The target is acetyl-coenzyme A synthetase, possibly a single domain of it.

Target sequence: MGRKDDVIKSSGYRIGPFEVESALLEHEAVLEAAITGVPDPIRGQIVKATIVLKAGYLPSDALKREIQNHVKRVTAPYKYPRLIDFTESLPKTASGKIRRAALR

Starting nanobody, numbered sequentially along the chain: EVQLAESGGGLVEPGGSLRLSCAASGRTISTFIMGWGRQAPGKQRELVATINTKGRTGYVDSVKGRFTISRDNAKNTVYLQMNSLKPEDTAVYYCNAIEYLSIDDYTESWGQGTQVTVSS

The predicted pose of the binder on its target:
């Protein structure tokens, strides 16, 4: 099997999910994060982040924007997740791996 | 559909203690992330403490070590024990409830607030 990283192709850019996940985990509010590419009729794919917040942080649109701005600042303006979903927990396999197919 | 009623606020001297209560009705709180926010005059509401459905807690730095959030699901009630109170803790304190229904589908409710005033 090839590489584990699925490159997200968005508007001609190639975006590595691992780089974006790493940037998300640097944010003080983020406990867990999973990056997926989702279909978009204009861009081909867009970056979606599914995020579990640490205790002490509540879901809000303002927090989504703060996290997006963080990713723009630490990576590049085209790499930020255009979609952010907050959830209580990420879906996982019996072995504890994130089931990214459930997030698309 | 959850209704939240705060009580326990009042006037207290610096260094004193208060215990706030948030009585929930209409729904059981077992599936809710519960919390406390506060709003001082002329300032934006800020989060103070949260407690999730599994009992894990979080605090903002300004209250860490002085405030303790707890929940009693059998009594449908959440508490905030506030110790070593300072004048800067003066605010209206609001109870908060969030329930995740699915990924990115959640409800949020706030109570009406209870005034805490810390002054000499």
């Amino acid at each position: 099997m090839g590489r584990k990283d699925d490159v997200i192709k968005s508007s001609g850019y190639r975006i590595g999910p691992f780089e974006v996940e790493s940037a998300l985990l640097e944010h003080e509010a983020v406990l867990e994060a999973a990056i997926t590419g989702v279909p978009d009729p204009i861009r081909g794919q867009i970056v979606k982040a599914t995020i579990v917040l640490k205790a002490g942080y509540l879901p809000s649109d303002a927090l989504k924007r703060e996290i997006q701005n963080h990713v723009k600042r630490v990576t590049a303006p085209y790499k930020y997740p255009r979609l952010i979903d907050f959830t209580e927990s990420l879906p996982k396999t019996a072995s504890g791996k994130i089931r990214r197919a459930a997030l698309r | 559909e959850v209704q939240l009623a705060e009580s326990g606020g009042g006037l207290v001297e610096p260094g004193g203690s208060l215990r706030l209560s948030c009585a929930a009705s209409g729904r059981t709180i077992s599936t809710f992330i519960m919390g406390w926010g506060r709003q001082a005059p002329g300032k934006q509401r800020e989060l103070v403490a949260t407690i999730n459905t599994k009992g894990r807690t979080g605090y903002v730095d300004s209250v860490k070590g002085r405030f303790t959030i707890s929940r009693d699901n059998a009594k449908n009630t959440v508490y905030l024990q506030m110790n070593s109170l300072k004048p800067e803790d003066t605010a209206v304190y609001y109870c908060n409830a969030i329930e995740y229904l699915s990924i990115d589908d959640y409800t949020e409710s706030w109570g009406q607030g209870t005034q805490v005033t810390v002054s000499s």

All structures and outcomes here are computed predictions, and none rests on a measured affinity.

## Round 1

The binder changes G to E at position 58, N to L at position 96 and I to L at position 103. G58 grazes target A55 and G56, N96 grazes target L58, and I103 rests against target D85 and T87. This variant is thought to be far less able to bind than the starting design, which remains the current lead. No reliable pose emerges, so the loss cannot be traced to one edit.

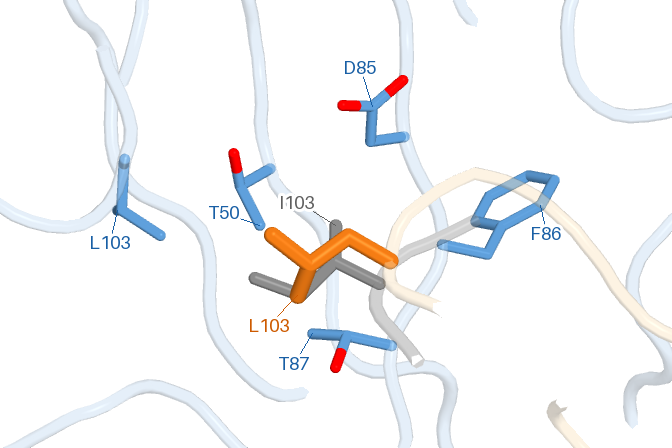
I to L at position 103, overlaid on the earlier pose near target D85, F86 and T87, with the old side chain gray, the new one orange and target residues blue. These views use one predicted model apiece and draw its polar contacts as dashes; some don't hold up in repeat predictions, and the text doesn't count them.

## Round 2

The edit is G to W at position 58, where the CDR2 glycine only brushes target A55 and G56. Relative to the current lead, it seems to favor complex formation, and it is carried forward.

W58 lies against both loop residues, and binder Y106 gains contact with target F86. Alanine and glycine leave the backbone accessible, which probably suits a broad, flat ring. The gain comes despite binder T50 losing its packing and hydrogen bond with target G56, and binder T53 losing its hydrogen bond to target E88.

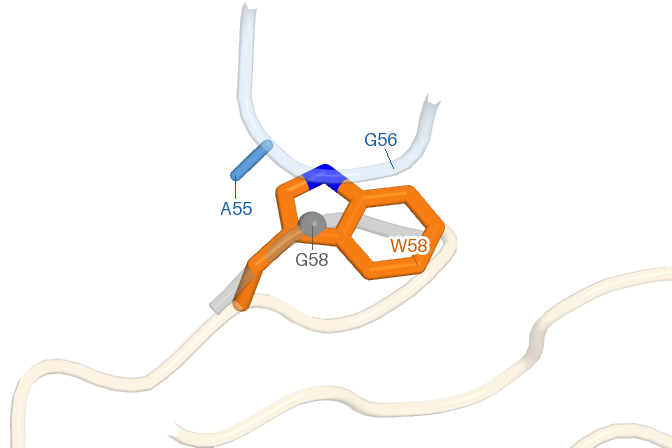
G to W at position 58, beside target A55 and G56.

## Round 3

The edits are T to F at position 50, Y to H at position 100, D to E at position 104 and E to S at position 108. T50 grazes target A55, E108 grazes target L58 and P59, and Y100 covers target F86, T87 and E88. D104 forms a salt bridge with target K64, hydrogen-bonds to the backbone of target F86 and sits against the like-charged target D85.

With these installed, the binder is predicted to be much inferior. Its placement is uncertain. Glutamate keeps the charge at 104, but its extra length may disturb the polar contacts.

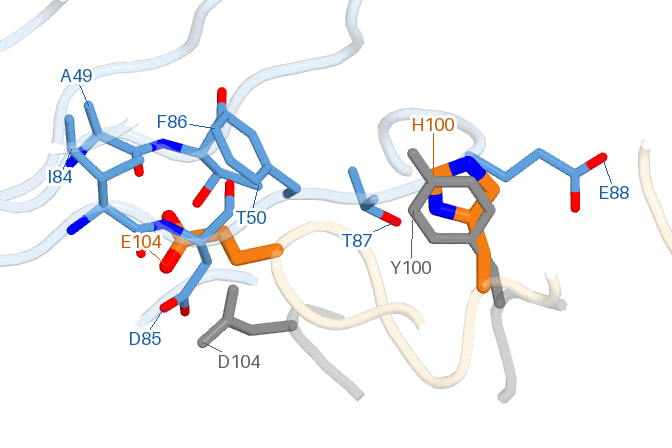
D to E at position 104 and Y to H at position 100, overlaid near target I84 through E88.

## Round 4

The binder changes T to K at position 53, W to V at position 58, Y to K at position 100 and Y to V at position 106. On the target, T53 brushes E88, W58 covers A55 and G56, Y100 covers F86 through E88, and Y106 meets P59 and F86. According to the prediction, the set makes the binder far worse at holding the target. There is no dependable pose, and removing three aromatic rings plausibly costs too much packing.

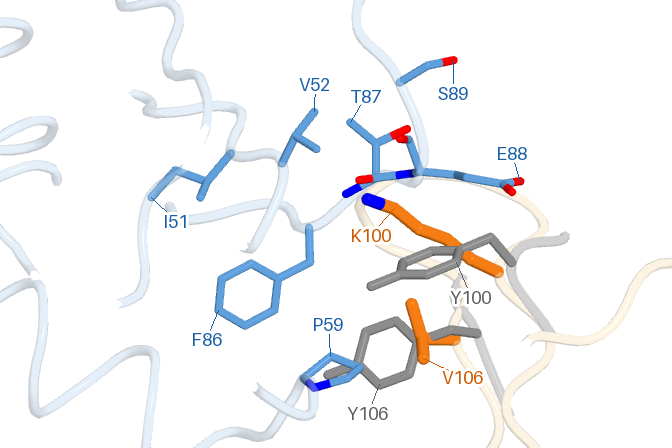
Y to K at position 100 and Y to V at position 106, overlaid near target P59 and F86 through E88.

## Round 5

The edit is Y to W at position 100, whose ring lies along target F86, T87 and E88. The variant is expected to be much less able to bind. No convincing complex forms in the model. The larger ring may fit poorly among the present CDR3 neighbors, though the contacts do not establish that.

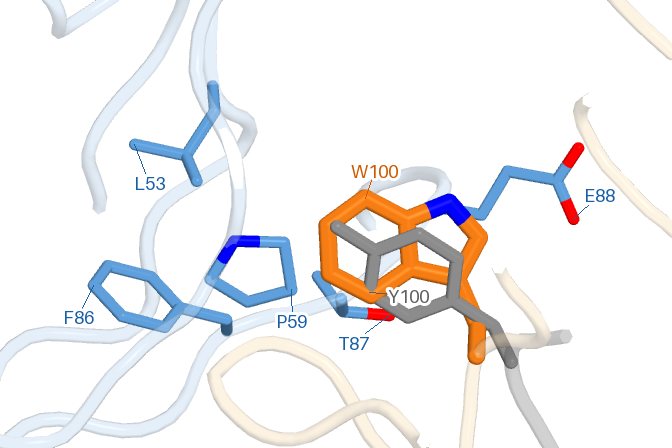
Y to W at position 100, overlaid near target P59 and F86 through E88.

## Round 6

The edit is T to I at position 53, which only skims target E88. Against the current lead, it seems to disfavor complex formation strongly. The pose becomes unreliable. A nonpolar group may sit badly beside the carboxylate, but so light a contact hardly explains so large a loss.

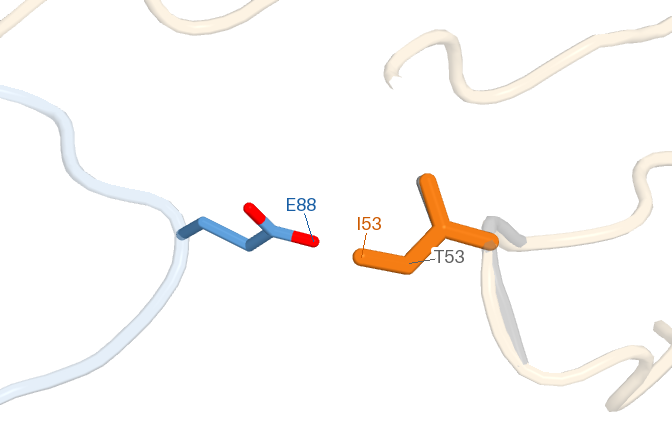
T to I at position 53, overlaid near target E88.

## Round 7

The edits are W to P at position 58, D to Y at position 104 and Y to Q at position 106. On the target, W58 covers A55 and G56, D104 engages K64, D85 and F86, and Y106 touches P59 and F86. The resulting binder is predicted to be far inferior. It has no trustworthy pose, perhaps because two packing rings and the salt-bridging charge go together.

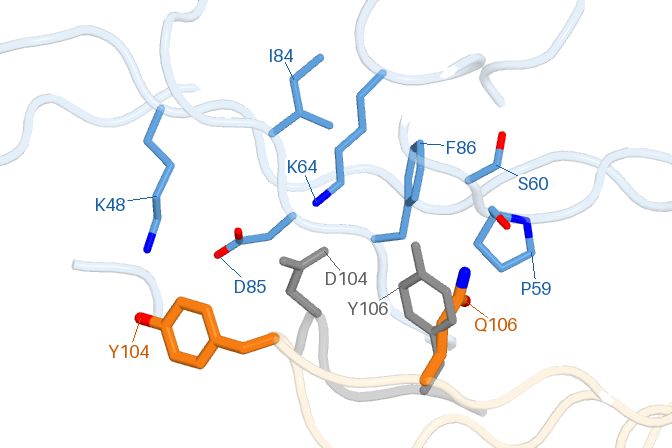
D to Y at position 104 and Y to Q at position 106, overlaid near target P59, K64 and F86.

## Round 8

The binder changes T to H at position 53, D to N at position 104 and Y to M at position 106. T53 grazes target E88, D104 pairs with target K64, and Y106 leans on target P59 and F86. In the prediction, these make the binder much worse at holding the target. The complex is poorly defined. Asparagine keeps aspartate's shape without its charge, so the salt bridge may matter, although the other edits could be responsible.

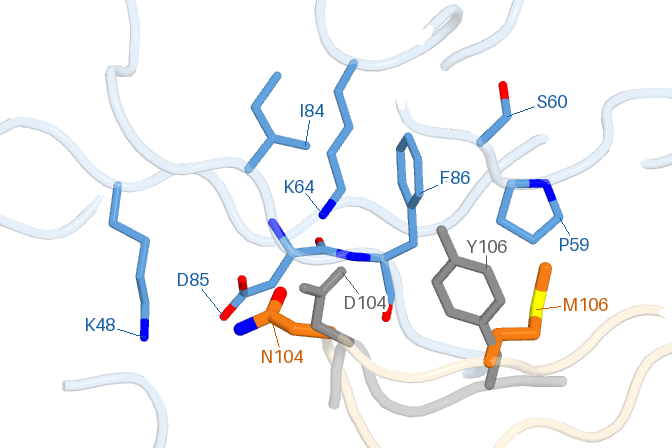
D to N at position 104 and Y to M at position 106, overlaid near target P59, K64 and F86.

## Round 9

The edit is I to M at position 98, which packs against target L58. This variant is thought to be far less able to bind. No pose is credible. Both side chains are hydrophobic, and the contacts leave the loss unexplained.

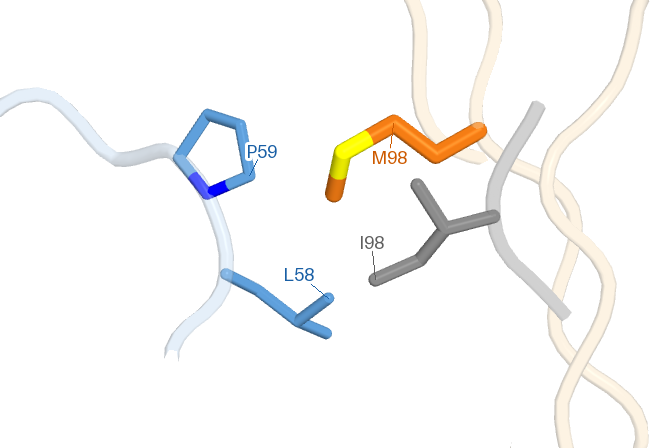
I to M at position 98, beside target L58 and P59.

## Round 10

The edits are W to K at position 58, S to K at position 102 and I to K at position 103. On the target, W58 covers A55 and G56, S102 brushes F86, and I103 meets D85 and T87. Together they seem to disfavor complex formation heavily. The model cannot place the binder reliably, and flexible, charged lysines may be poor substitutes for nonpolar packing, even near an aspartate.

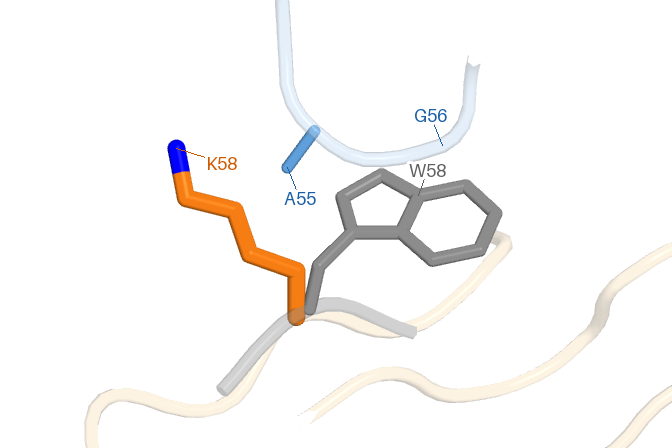
W to K at position 58, overlaid near target A55 and G56.

## Round 11

The binder changes W to H at position 58, D to F at position 104 and E to L at position 108. On the target, W58 lies over A55 and G56, D104 bonds to K64 and F86, and E108 skims L58 and P59. With these installed, the binder is expected to prove much inferior. No firm pose results. The smaller ring at 58 and the lost charge at 104 are both plausible causes.

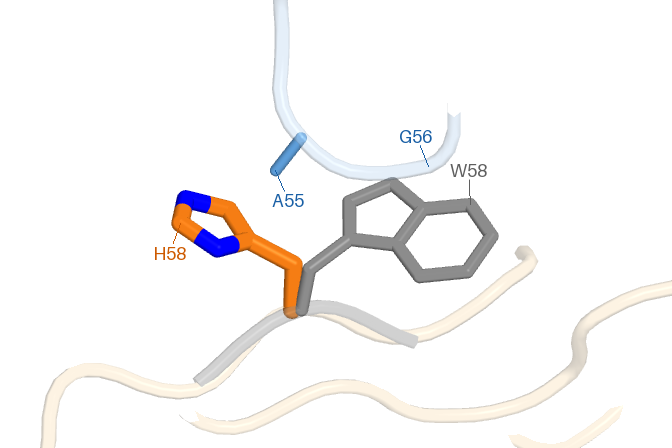
W to H at position 58, overlaid near target A55 and G56.

## Round 12

The edits are T to P at position 50, I to F at position 103, D to E at position 104 and E to G at position 108. On the target, T50 grazes A55, I103 meets D85 and T87, D104 engages K64 and F86, and E108 grazes L58 and P59. The prediction makes this binder far worse at holding the target. Its pose is unresolved. Glutamate at 104 is again a suspect, but proline could also distort the binder's backbone.

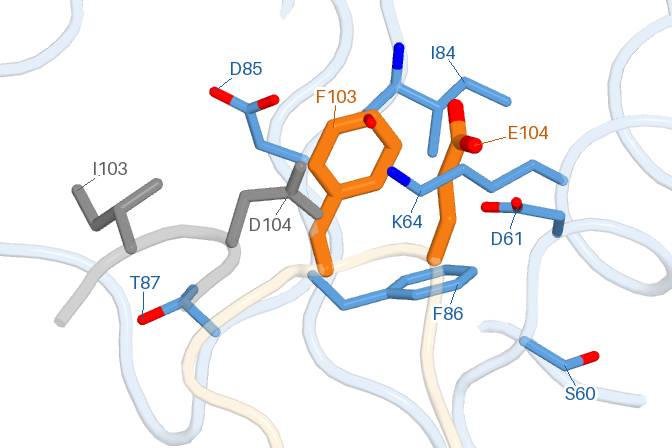
I to F at position 103 and D to E at position 104, overlaid near target K64 and D85 through T87.

## Round 13

The binder changes N to R at position 96, Y to V at position 100 and S to T at position 102. N96 and S102 lightly touch target L58 and F86 respectively, while Y100 spans target F86 through E88. The variant is thought to be much less able to bind. Again the placement is unreliable, possibly because valine cannot cover the stretch that a ring does.

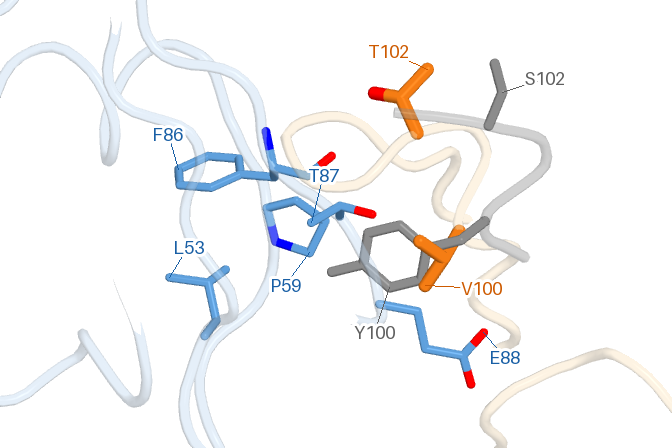
Y to V at position 100 and S to T at position 102, overlaid near target F86 through E88.

## Round 14

The edits are Y to F at position 100, I to V at position 103 and Y to W at position 106. On the target, Y100 covers F86 through E88, I103 meets D85 and T87, and Y106 touches P59 and F86. Relative to the current lead, the set seems to favor complex formation, and all three carry forward.

F100 and V103 keep their predecessors' partners, so the hydroxyl at 100 appears dispensable. W106 retains target P59 and F86 and also reaches S60. Its broader ring may help, though no variant isolates it.

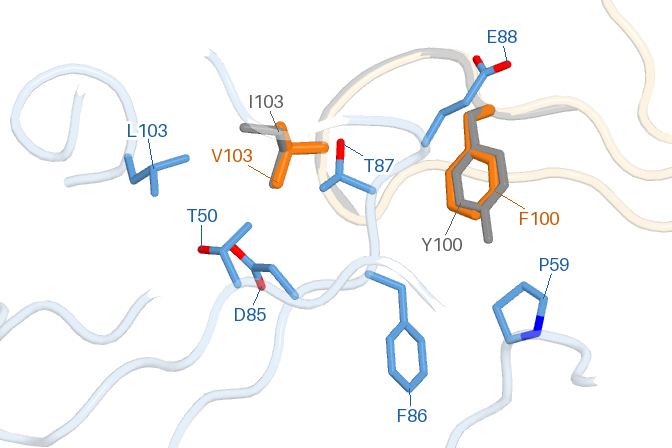
Y to F at position 100 and I to V at position 103, beside target P59 and D85 through E88.

## Round 15

The edit is I to L at position 98, which now rests against target L58 and P59. With it installed, the binder is predicted to be far inferior. No dependable pose remains. Leucine differs only in branching, and the contacts do not account for the drop.

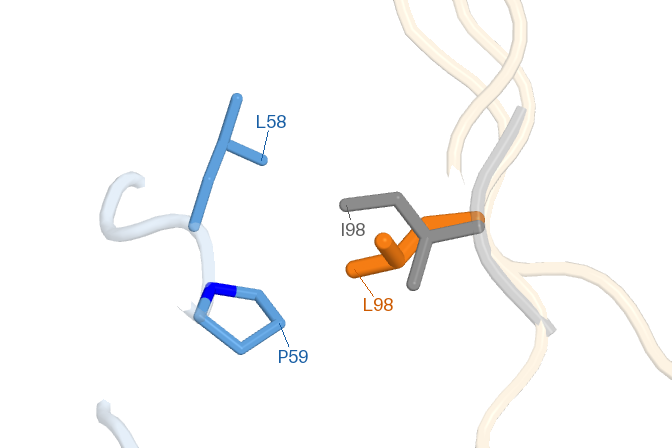
I to L at position 98, overlaid near target L58 and P59.

## Round 16

The binder changes I to L at position 98, F to W at position 100, S to G at position 102 and E to L at position 108. On the target, I98 meets L58 and P59, F100 covers F86 through E88, S102 brushes F86, and E108 brushes L58. According to the prediction, the set makes the binder far better at holding the target, and it becomes the current lead.

W100 adds target P59 to its partners. L98 keeps P59 but gives up target L58, against which binder L108 and framework W110 now pack. G102 still only grazes target F86. Replacing a charge with leucine beside a hydrophobic residue plausibly helps, and glycine may let the loop adjust. L98 and W100 each fared badly as single edits, so their value appears to depend on their neighbors, and the credit belongs to the combination.

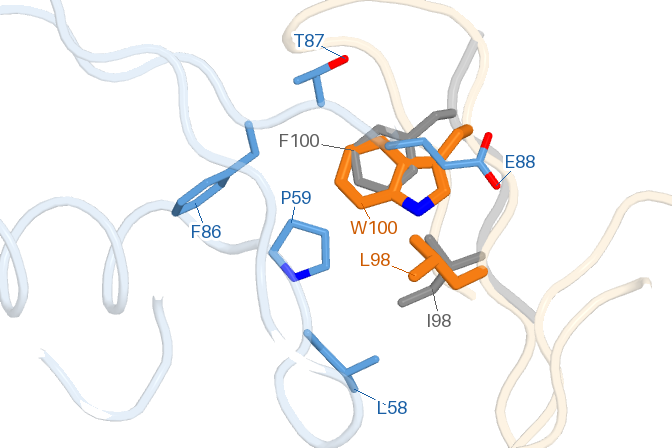
F to W at position 100 and I to L at position 98, beside target L58, P59 and F86 through E88.

## What the predictions favor

The best design combines the edits of rounds 2, 14 and 16. It has a confidently modelled interface and is predicted to bind far better than the start.

Final sequence: EVQLAESGGGLVEPGGSLRLSCAASGRTISTFIMGWGRQAPGKQRELVATINTKGRTWYVDSVKGRFTISRDNAKNTVYLQMNSLKPEDTAVYYCNALEWLGVDDWTLSWGQGTQVTVSS

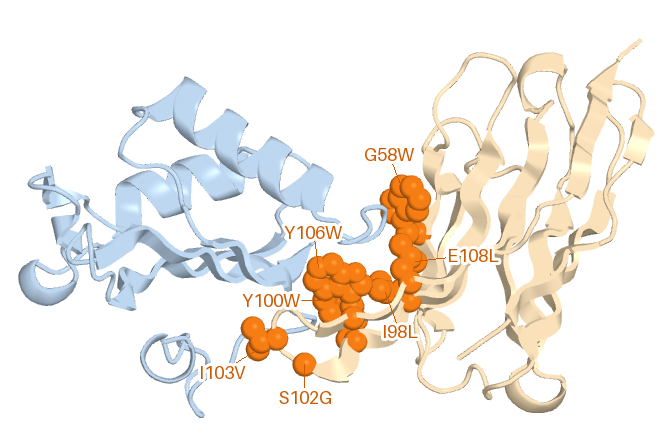
The final complex, with the target pale blue, the binder pale orange and side chains that differ from the start as orange spheres.

The predictions favor broad nonpolar coverage of the target's A55 to P59 loop. Binder W58 lies over A55 and G56, L47 meets G56 and L58, and L108 and W110 also cover L58. Aromatic rings at binder positions 100 and 106 link target P59 to F86, with L98 also against P59. Along the target's strand, a compact aliphatic residue at binder position 103 suits D85 and T87.

Binder D104 supplies the polar anchor to target K64 and the F86 backbone, despite the nearby D85. Every variant replacing it fares badly in the predictions, though always alongside other edits.

The predictions argue against removing the rings at binder positions 58, 100 and 106, or substituting lysines for packing residues. Even modest single edits at 53, 98 and 100 can upset the modelled complex, so CDR3 edits are best judged in combination.